The starting design is a nanobody that rests against a largely helical surface of its target, a LexA family transcriptional regulator from Citrobacter. All structures and outcomes here are computed predictions, not measurements.

Target sequence: MTKLTDRQQEVLDMLISWQKQYGFPPTNQELATTLGCRSVNTITGHLRALERKGVITINRGIARGIRINTASTDSEAVELLQALLAGEENARLRAIFYLRERGIRV

Starting binder sequence: EVQLVESGGGLVQAGGSLRLSCAASGSILKDSSNRWYRQAPGKQRELVASISSRGVIFYVDSVKGRFTISRDNAENTLYLQMNSLKPEDTAVYYCWDRPGDDSDTGYWGQGTQVTVSS

This is the structural model for those sequences.
């Protein structure tokens, strides 16, 4: 699980809710307005932090290019699959633990 | 230390109304970003409504037109007026406060149960 600051979580919650309501992501300006920020630069900073943490992807070549990546659980699953493919020493045990915590028999 | 005390939850029949209150101490809500969240059994906590420090209001589609978020600055209290309640509105409702424009810290109330019977 990627740890977010409360402010980053606040931004992410709005992205999720907006996407659910409208079916497409907000622009940076719409997000700044909805969150009550005086400047789009504040939102841009939060979005870059969320992108660095892997919770969103920003496609700068298209309008409305913010995509919410799969849930943090899915991000953890992808990292485990990558570790397995790379042959990391403890990857198999971590994957077994991951599945057992979710009630999946292995 | 920010403390949030929710009240106003309860059992109500479908079509009824409730008003949730969230009294805050240690934070001045007119300068805060405030939200109501809810969590139904077996589901993830979801945003219901928000009001920013600048007064910008957002509602999720499922409650838009039925719920109203507001603040009473004199009483330092956040409200959620819930009208035309439906059984799917049944959840624990949480108020949330992020003090000031620059804080990175959000605070949660303990939650108040809302149950809507058919």
């Amino acid at each position: 699980m990627t740890k977010l600051t409360d402010r980053q979580q606040e931004v992410l919650d709005m992205l999720i809710s907006w996407q659910k309501q409208y079916g497409f992501p907000p622009t940076n300006q719409e997000l700044a307005t909805t969150l009550g920020c005086r400047s789009v630069n504040t939102i841009t900073g939060h979005l870059r932090a969320l992108e660095r943490k892997g919770v969103i992807t920003i496609n700068r070549g298209i309008a409305r290019g913010i995509r919410i990546n799969t849930a943090s659980t899915d991000s953890e699953a992808v990292e485990l699959l990558q570790a397995l493919l790379a042959g990391e020493e403890n990857a198999r045990l971590r994957a077994i633990f991951y599945l057992r915590e979710r009630g999946i028999r292995v | 230390e920010v403390q949030l005390v929710e009240s106003g939850g309860g059992l109500v029949q479908a079509g009824g109304s409730l008003r949730l209150s969230c009294a805050a101490s240690g934070s001045i809500l007119k300068d805060s970003s405030n939200r109501w969240y809810r969590q139904a059994p077996g589901k993830q906590r979801e945003l219901v409504a928000s009001i920013s420090s600048r007064g910008v209001i957002f509602y999720v589609d499922s409650v838009k037109g039925r719920f109203t978020i507001s603040r009473d600055n004199a009483e330092n209290t956040l409200y959620l007026q819930m009208n035309s309640l439906k059984p799917e509105d049944t959840a624990v409702y949480y108020c949330w406060d992020r003090p000031g424009d620059d804080s990175d810290t959000g605070y949660w109330g303990q939650g108040t149960q809302v149950t809507v019977s058919s």

Numbering runs sequentially along each chain and follows no antibody scheme. The binder's Ser33, Arg35, Trp96 and Arg98 gather around target Glu10, while the CDR3 backbone hydrogen-bonds to target Asp6 and Arg7. In CDR2, Phe58 lies against target Met14, Ser17, Trp18, Gln21 and Thr34. Each step mutates the best design so far, called the template, and is judged against it.

## Step 1: Trp96Lys/Gly106Ala

In CDR3, Trp96 rests against target Glu10, and the Gly106 backbone hydrogen-bonds to target Asp6. Trp96Lys/Gly106Ala seems to enhance predicted affinity, and the variant becomes the template.

Lys96 forms salt bridges with both acids, while Ala106 only grazes Asp6. The pose shifts, giving binder Arg98 a bridge to Asp6 but costing hydrogen bonds from binder Ser33, Arg35 and Tyr37. Better charge pairing is a plausible reason, though this step cannot separate the two mutations.

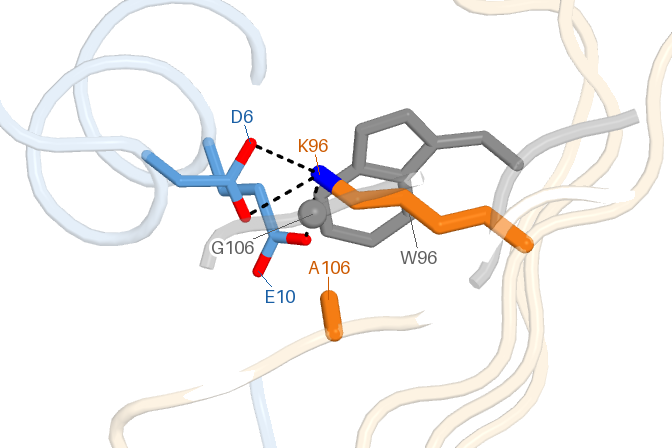
Trp96Lys/Gly106Ala beside target Asp6 and Glu10, with old side chains gray, new ones orange and target residues blue. Dashes in these pictures mark polar contacts in a single prediction; some don't hold up in repeat predictions, and the text doesn't count them.

## Step 2: Arg98Leu

Arg98 in CDR3 bridges target Asp6 and Glu10 and lies against target Arg7 despite their like charges. With Arg98Leu, the binder is predicted to bind far less avidly.

No reliable pose emerges. Leucine cannot pair with either acid, which probably explains the loss, and the template keeps Arg98.

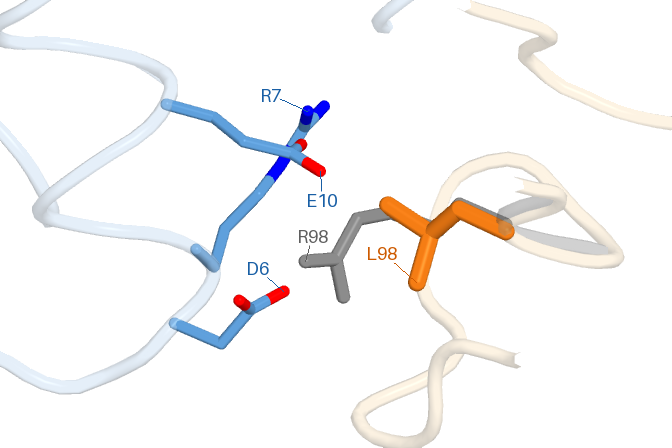
Arg98Leu laid onto the template's pose, beside target Asp6, Arg7 and Glu10.

## Step 3: Arg98Gln

The same arginine, partner to target Asp6 and Glu10, now becomes a neutral amide. For the Arg98Gln variant, computed affinity declines sharply.

This binder also cannot be placed with confidence. Glutamine can donate hydrogen bonds, so polarity alone appears insufficient here.

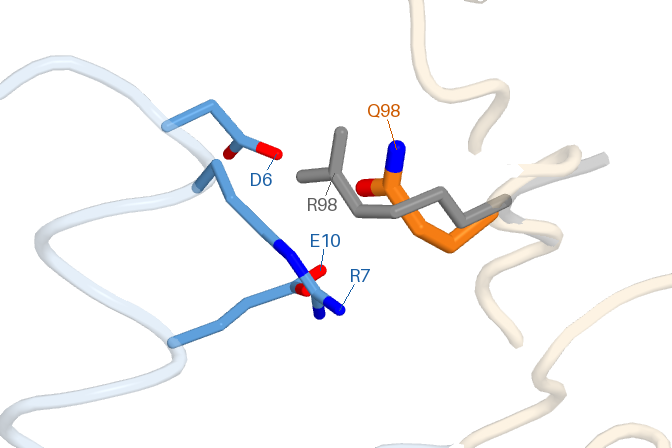
Arg98Gln overlaid on the template's pose, with target Asp6, Arg7 and Glu10.

## Step 4: Ser50Gly

Ser50 in CDR2 only brushes target Met14. With Ser50Gly installed, the design is expected to prove an inferior binder.

Gly50 makes no lasting contact with the target. The contacts say little about the decline, although glycine may loosen the local backbone. Ser50 stays.

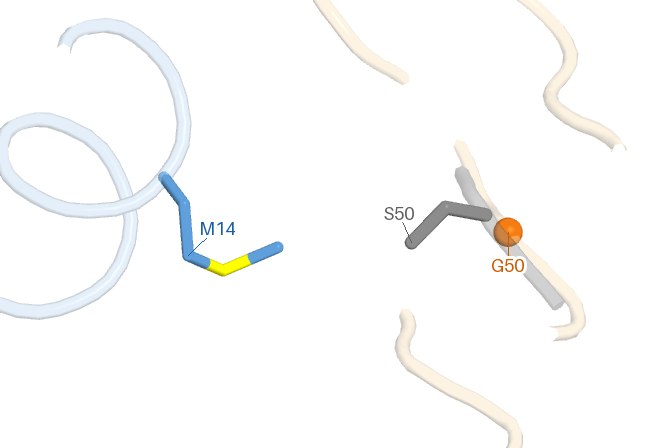
Ser50Gly near target Met14.

## Step 5: Ser33Met

In the template, Ser33 of CDR1 makes glancing contact with target Leu35. Ser33Met seems to diminish predicted affinity greatly.

Met33 does settle against Leu35, but binder Arg35 loses its salt bridge to target Glu10 and moves away from target Arg7. The long, nonpolar side chain may crowd this polar part of the interface, so an added contact need not be a gain.

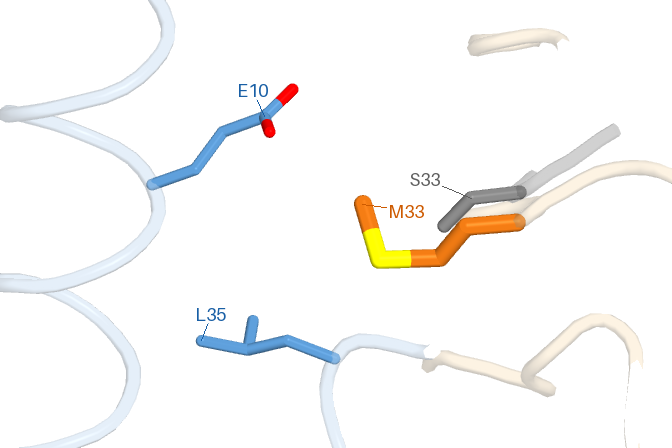
Ser33Met with target Glu10 and Leu35.

## Step 6: Asp101Glu

Asp101 in CDR3 touches target Gly36 and hydrogen-bonds through its backbone to target Arg7. With Asp101Glu, the modelled binder may well bind less avidly.

Glu101 keeps those contacts, reaches target Cys37 and forms a salt bridge with target Arg38. However, binder Asp102 loses its bridge to Arg7 and its hydrogen bond to target His46. The longer side chain apparently costs its neighbor more than it gains.

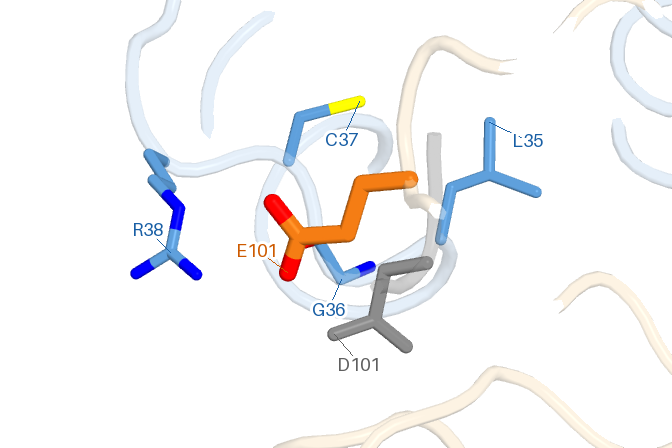
Asp101Glu beside target Leu35, Gly36, Cys37 and Arg38.

## Step 7: Phe58Leu

The template's Phe58 covers target Met14, Ser17, Trp18 and Thr34. For the Phe58Leu variant, predicted affinity declines steeply.

Leu58 retains Met14 and Thr34 but misses Ser17 and Trp18, and new packing by binder Leu47 and Arg54 does not compensate. The patch seems to need the breadth of a flat aromatic ring as well as hydrophobicity.

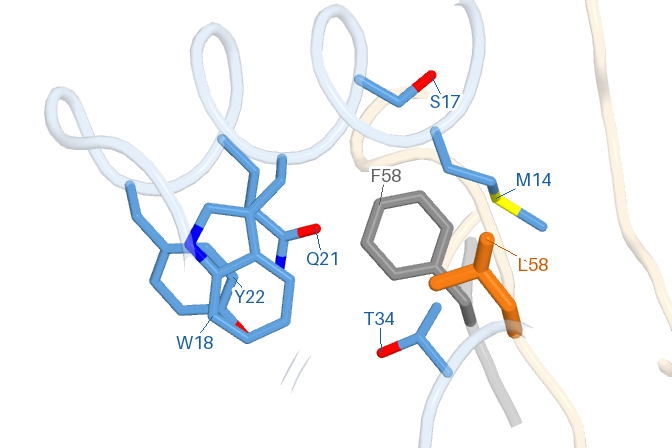
Phe58Leu among target Met14, Ser17, Trp18, Gln21, Tyr22 and Thr34.

## Step 8: Arg35Leu/Arg98Lys

Both binder arginines form salt bridges with target Glu10, and Arg98 also pairs with target Asp6. With Arg35Leu/Arg98Lys installed, the design is predicted to be a far inferior binder.

Its pose is uncertain. Removing one positive charge and reshaping another probably weakens the hold on the acids, but neither mutation can be singled out here.

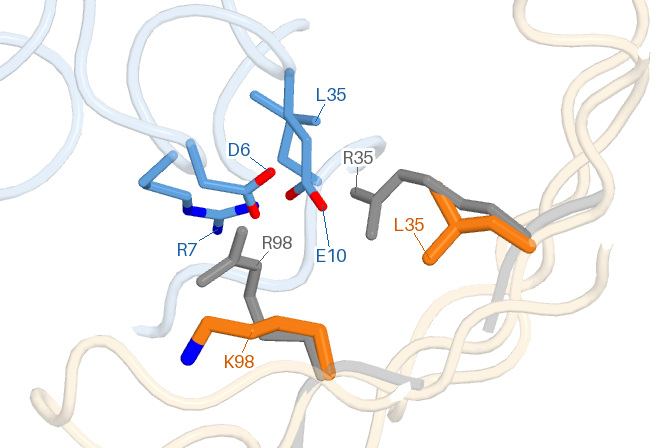
Arg35Leu/Arg98Lys laid onto the template's pose, near target Asp6, Arg7, Glu10 and Leu35.

## Step 9: Ser52Gly/Arg98Gln

Ser52 in CDR2 skims target Thr33, Thr34 and Gly36, while binder Arg98 bridges the two acids. Ser52Gly/Arg98Gln seems to diminish computed affinity severely.

Again there is no dependable pose. Arg98Gln alone gives a large loss in step 3, so it could account for this one, and the glycine offers no rescue.

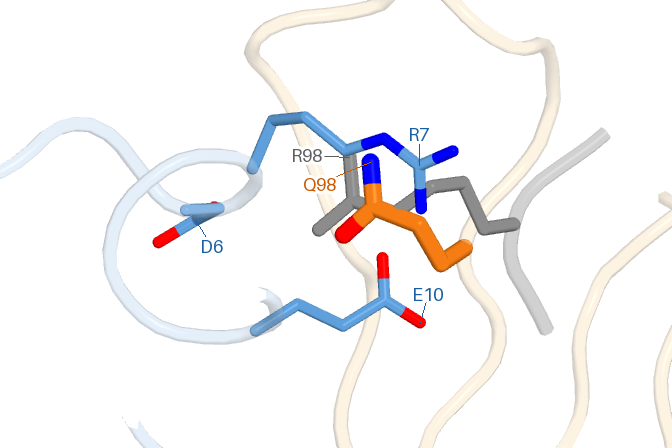
The Arg98Gln mutation beside target Asp6, Arg7 and Glu10.

## Step 10: Ser33Asn

Binder Ser33 still sits just within reach of target Leu35. With Ser33Asn, the modelled binder may well bind more avidly, and the mutation joins the template.

Asn33 hydrogen-bonds to the Leu35 backbone. Binder Arg35 trades its salt bridge with target Glu10 for a hydrogen bond to that residue's backbone and moves away from target Arg7. Since Met33 also costs that bridge, the difference likely lies in the compact amide and the new hydrogen bonds.

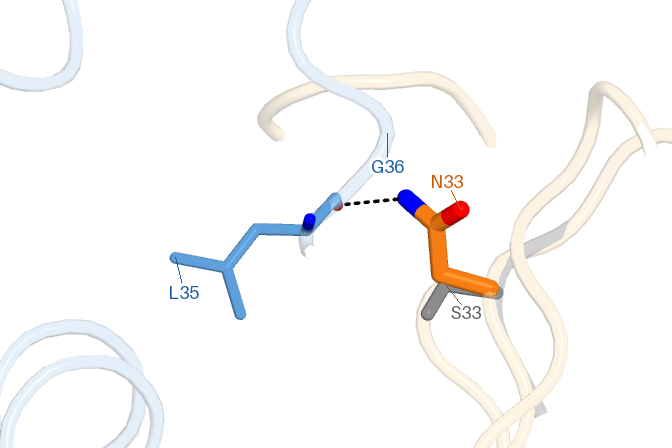
Ser33Asn next to target Leu35 and Gly36.

## Step 11: Phe58Ile

Binder Phe58 now contacts target Gln21 along with Met14, Ser17, Trp18 and Thr34. For the Phe58Ile variant, predicted affinity falls a long way.

Ile58 reaches only Met14 and Thr34, and binder Arg35 loses its hydrogen bond to the target Glu10 backbone. Like leucine, isoleucine appears too small to span the patch.

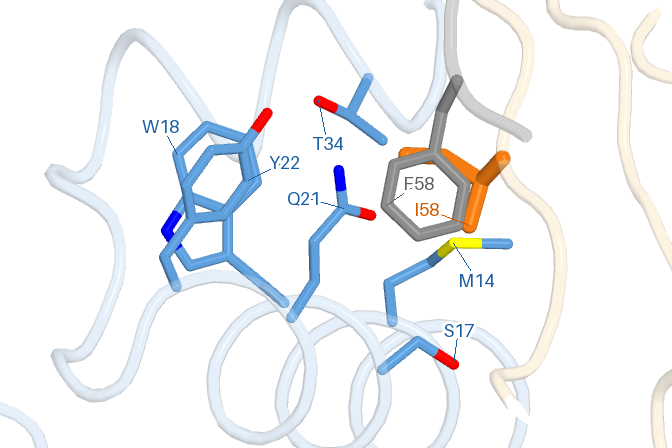
Phe58Ile among target Met14, Ser17, Trp18, Gln21, Tyr22 and Thr34.

## Step 12: Tyr59Ile/Asp102Arg

Tyr59 in CDR2 grazes target Gln21. Asp102 in CDR3 bridges target Arg7, touches Thr42 and hydrogen-bonds to His46. With Tyr59Ile/Asp102Arg installed, the design is expected to be a roughly equivalent binder, and the template is unchanged.

Ile59 still grazes Gln21, while Arg102 keeps only a faint contact with Arg7. This suggests that the aspartate's interactions bring little net benefit, although the two mutations could offset each other.

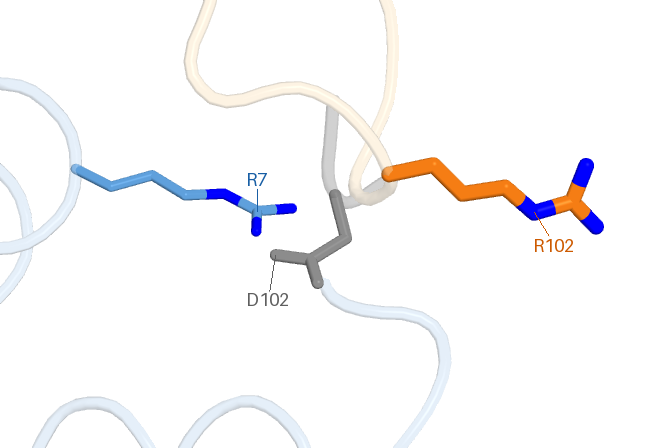
Asp102Arg near target Arg7, with the old binder laid onto the new pose.

## Step 13: Asp31Tyr/Lys96Trp

Asp31 in CDR1 has no stable target contact, whereas binder Lys96 bridges target Asp6 and Glu10. Asp31Tyr/Lys96Trp seems to diminish predicted affinity.

Tyr31 finds no steady partner, and Trp96 merely leans on Glu10. Binder Ala106 gains contact with Asp6, but Arg98 loses its bridge there, and binder Asn33 and Asp101 lose hydrogen bonds. The missing charge at position 96 is the likelier cause, though it is not isolated.

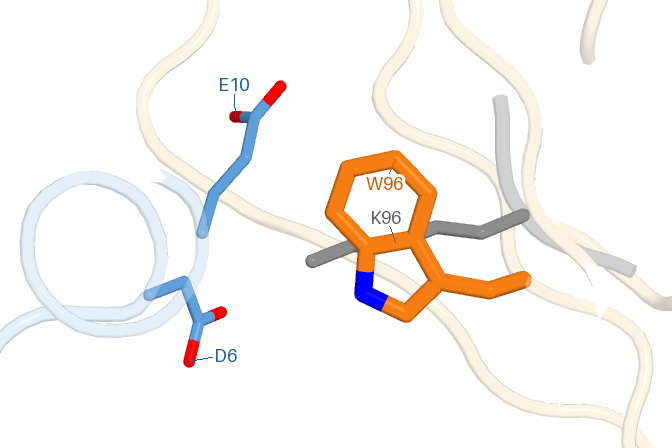
The Lys96Trp mutation beside target Asp6 and Glu10.

## Step 14: Lys96Asn

Here binder Lys96, paired with target Asp6 and Glu10, changes alone. With Lys96Asn, the binder is predicted to bind much less avidly.

No trustworthy pose is found. Asparagine is short and neutral, which supports the inference that this position benefits from a positive charge long enough to reach both acids.

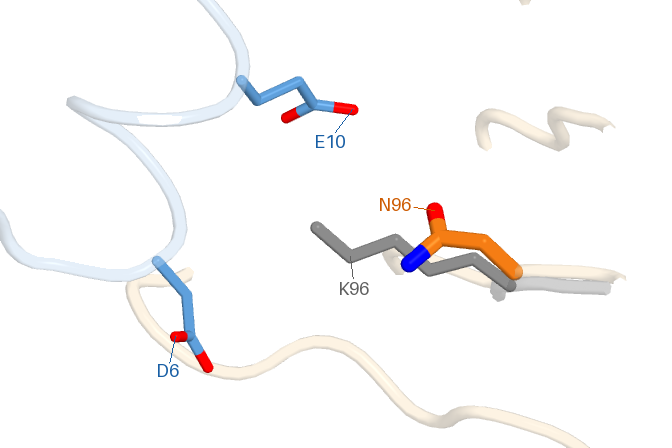
Lys96Asn with target Asp6 and Glu10.

## Step 15: Phe58Leu

Leucine again replaces the ring covering target Met14, Ser17, Trp18, Gln21 and Thr34, now in a template carrying Asn33. For this Phe58Leu variant, computed affinity declines sharply.

This time the binder has no well-defined placement. The preference for phenylalanine holds in both backgrounds, presumably because of its broader surface.

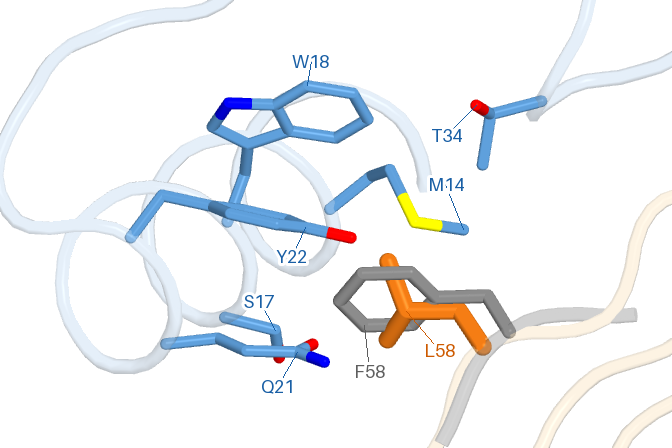
Phe58Leu beside target Met14, Ser17, Trp18, Gln21, Tyr22 and Thr34.

## Step 16: Asp102Trp

Binder Asp102 makes polar contacts with target Arg7 and His46 and rests on Thr42. With Asp102Trp installed, the design is predicted to prove a superior binder, and it becomes the template.

Trp102 nestles among target Arg7, Val11, Leu35, Cys37, Thr42, Ile43 and His46. It hydrogen-bonds to target Glu10 and, through its backbone, to Arg7. The indole probably fills a partly hydrophobic pocket that aspartate leaves open.

Elsewhere in the binder, Asn33 moves its hydrogen bond to the target Gly36 backbone, Arg35 returns to a salt bridge with Glu10, and Asp101 gives up its bond to Arg7.

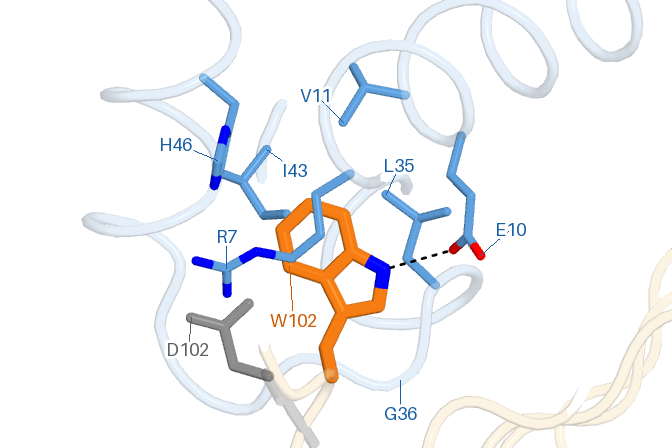
Asp102Trp among target Arg7, Glu10, Val11, Leu35, Gly36, Ile43 and His46, with the old binder laid onto the new pose.

## Step 17: Trp102Met

Binder Trp102 occupies the pocket between target Arg7, Leu35 and His46. Trp102Met seems to diminish modelled affinity greatly.

Met102 touches target Arg7, Glu10, Cys37 and His46 but misses Val11, Leu35, Thr42 and Ile43. The hydrogen bond to Glu10 disappears, as does the one from binder Asn33 to target Gly36. A slim, flexible chain apparently cannot replace the indole's bulk and hydrogen-bond donor.

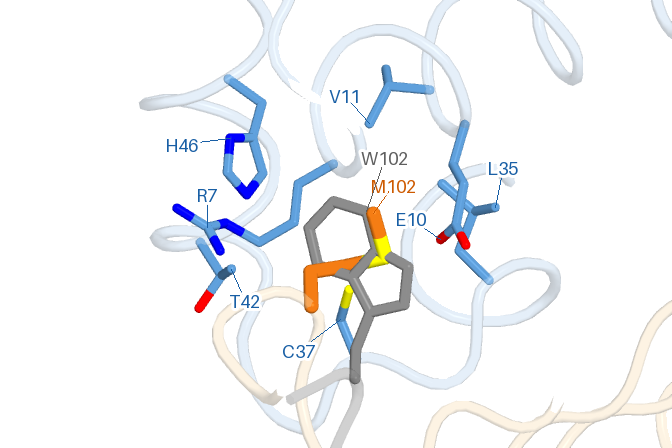
Trp102Met with target Arg7, Glu10, Val11, Leu35, Cys37, Thr42 and His46.

## Step 18: Ser52Tyr

Binder Ser52 lies lightly against target Thr33, Thr34 and Gly36. With Ser52Tyr, the binder is expected to bind far less avidly.

Tyr52 presses against target Thr34 and Leu35, and binder Asn33 leaves Gly36 to bond with the Leu35 backbone again. The ring may wedge the surfaces out of their fit, outweighing any relief from separating binder Arg54 and target Arg38.

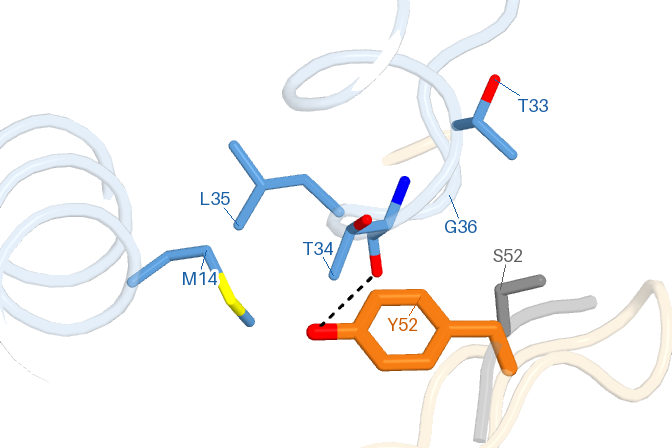
Ser52Tyr near target Met14, Thr33, Thr34, Leu35 and Gly36.

## Step 19: Arg98Lys

Binder Arg98, which bridges target Asp6 and Glu10 and lies against Arg7, is exchanged for another positive residue. For the Arg98Lys variant, predicted affinity declines steeply.

No reliable pose is available to explain why. Since leucine, glutamine and lysine all fare badly, the site probably depends on arginine's reach and its flat guanidinium group, which can donate several hydrogen bonds at once.

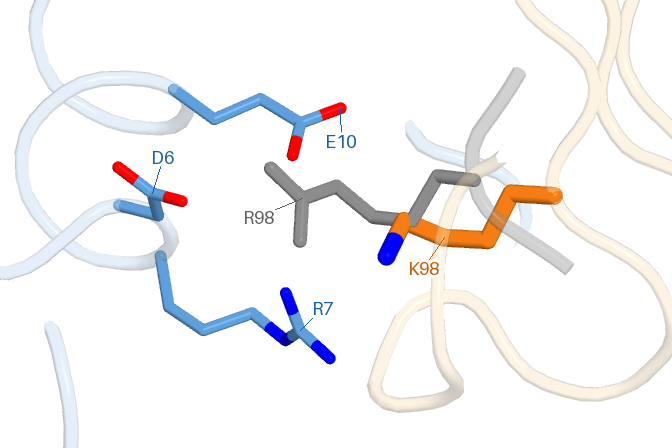
Arg98Lys laid onto the template's pose, beside target Asp6, Arg7 and Glu10.

## What the target favors

The best design is the template from step 16, Ser33Asn/Trp96Lys/Asp102Trp/Gly106Ala. It is predicted to bind far better than the starting design, and its interface is modelled with confidence.

Final binder sequence: EVQLVESGGGLVQAGGSLRLSCAASGSILKDSNNRWYRQAPGKQRELVASISSRGVIFYVDSVKGRFTISRDNAENTLYLQMNSLKPEDTAVYYCKDRPGDWSDTAYWGQGTQVTVSS

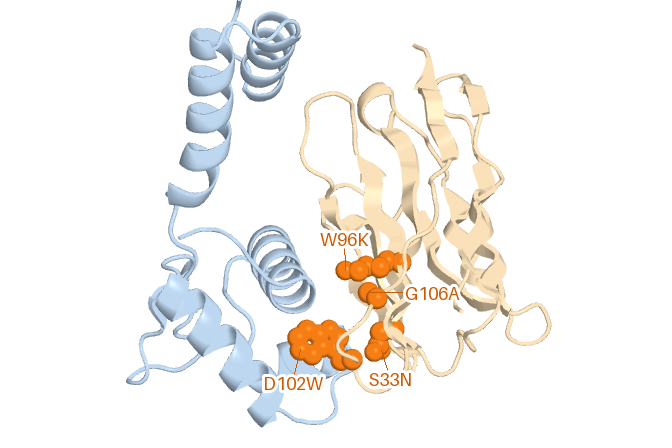
The whole final complex, with the target pale blue, the binder pale orange and side chains that differ from the start as orange spheres.

The predictions favor a positive cluster facing target Asp6 and Glu10: lysine at binder position 96 and specifically arginine at 98. Binder Arg35 joins this cluster, though neither its contribution nor that of Ala106 is tested alone.

They also favor two aromatic anchors on the binder. Phe58 spans the helical patch around target Met14 and Trp18, and Trp102 fills the pocket lined by target Val11, Leu35, Ile43 and His46. At binder position 33, a compact amide suits the target's backbone near Gly36.

The changes to avoid, by these predictions, are neutral residues at binder positions 96 and 98, smaller aliphatic replacements for either anchor, and bulky side chains at 33 and 52. Serine is also preferred to glycine at 50, and aspartate to glutamate at 101. Several weaker variants gain contacts at the mutated site, so each new contact should be weighed against what its neighbors lose.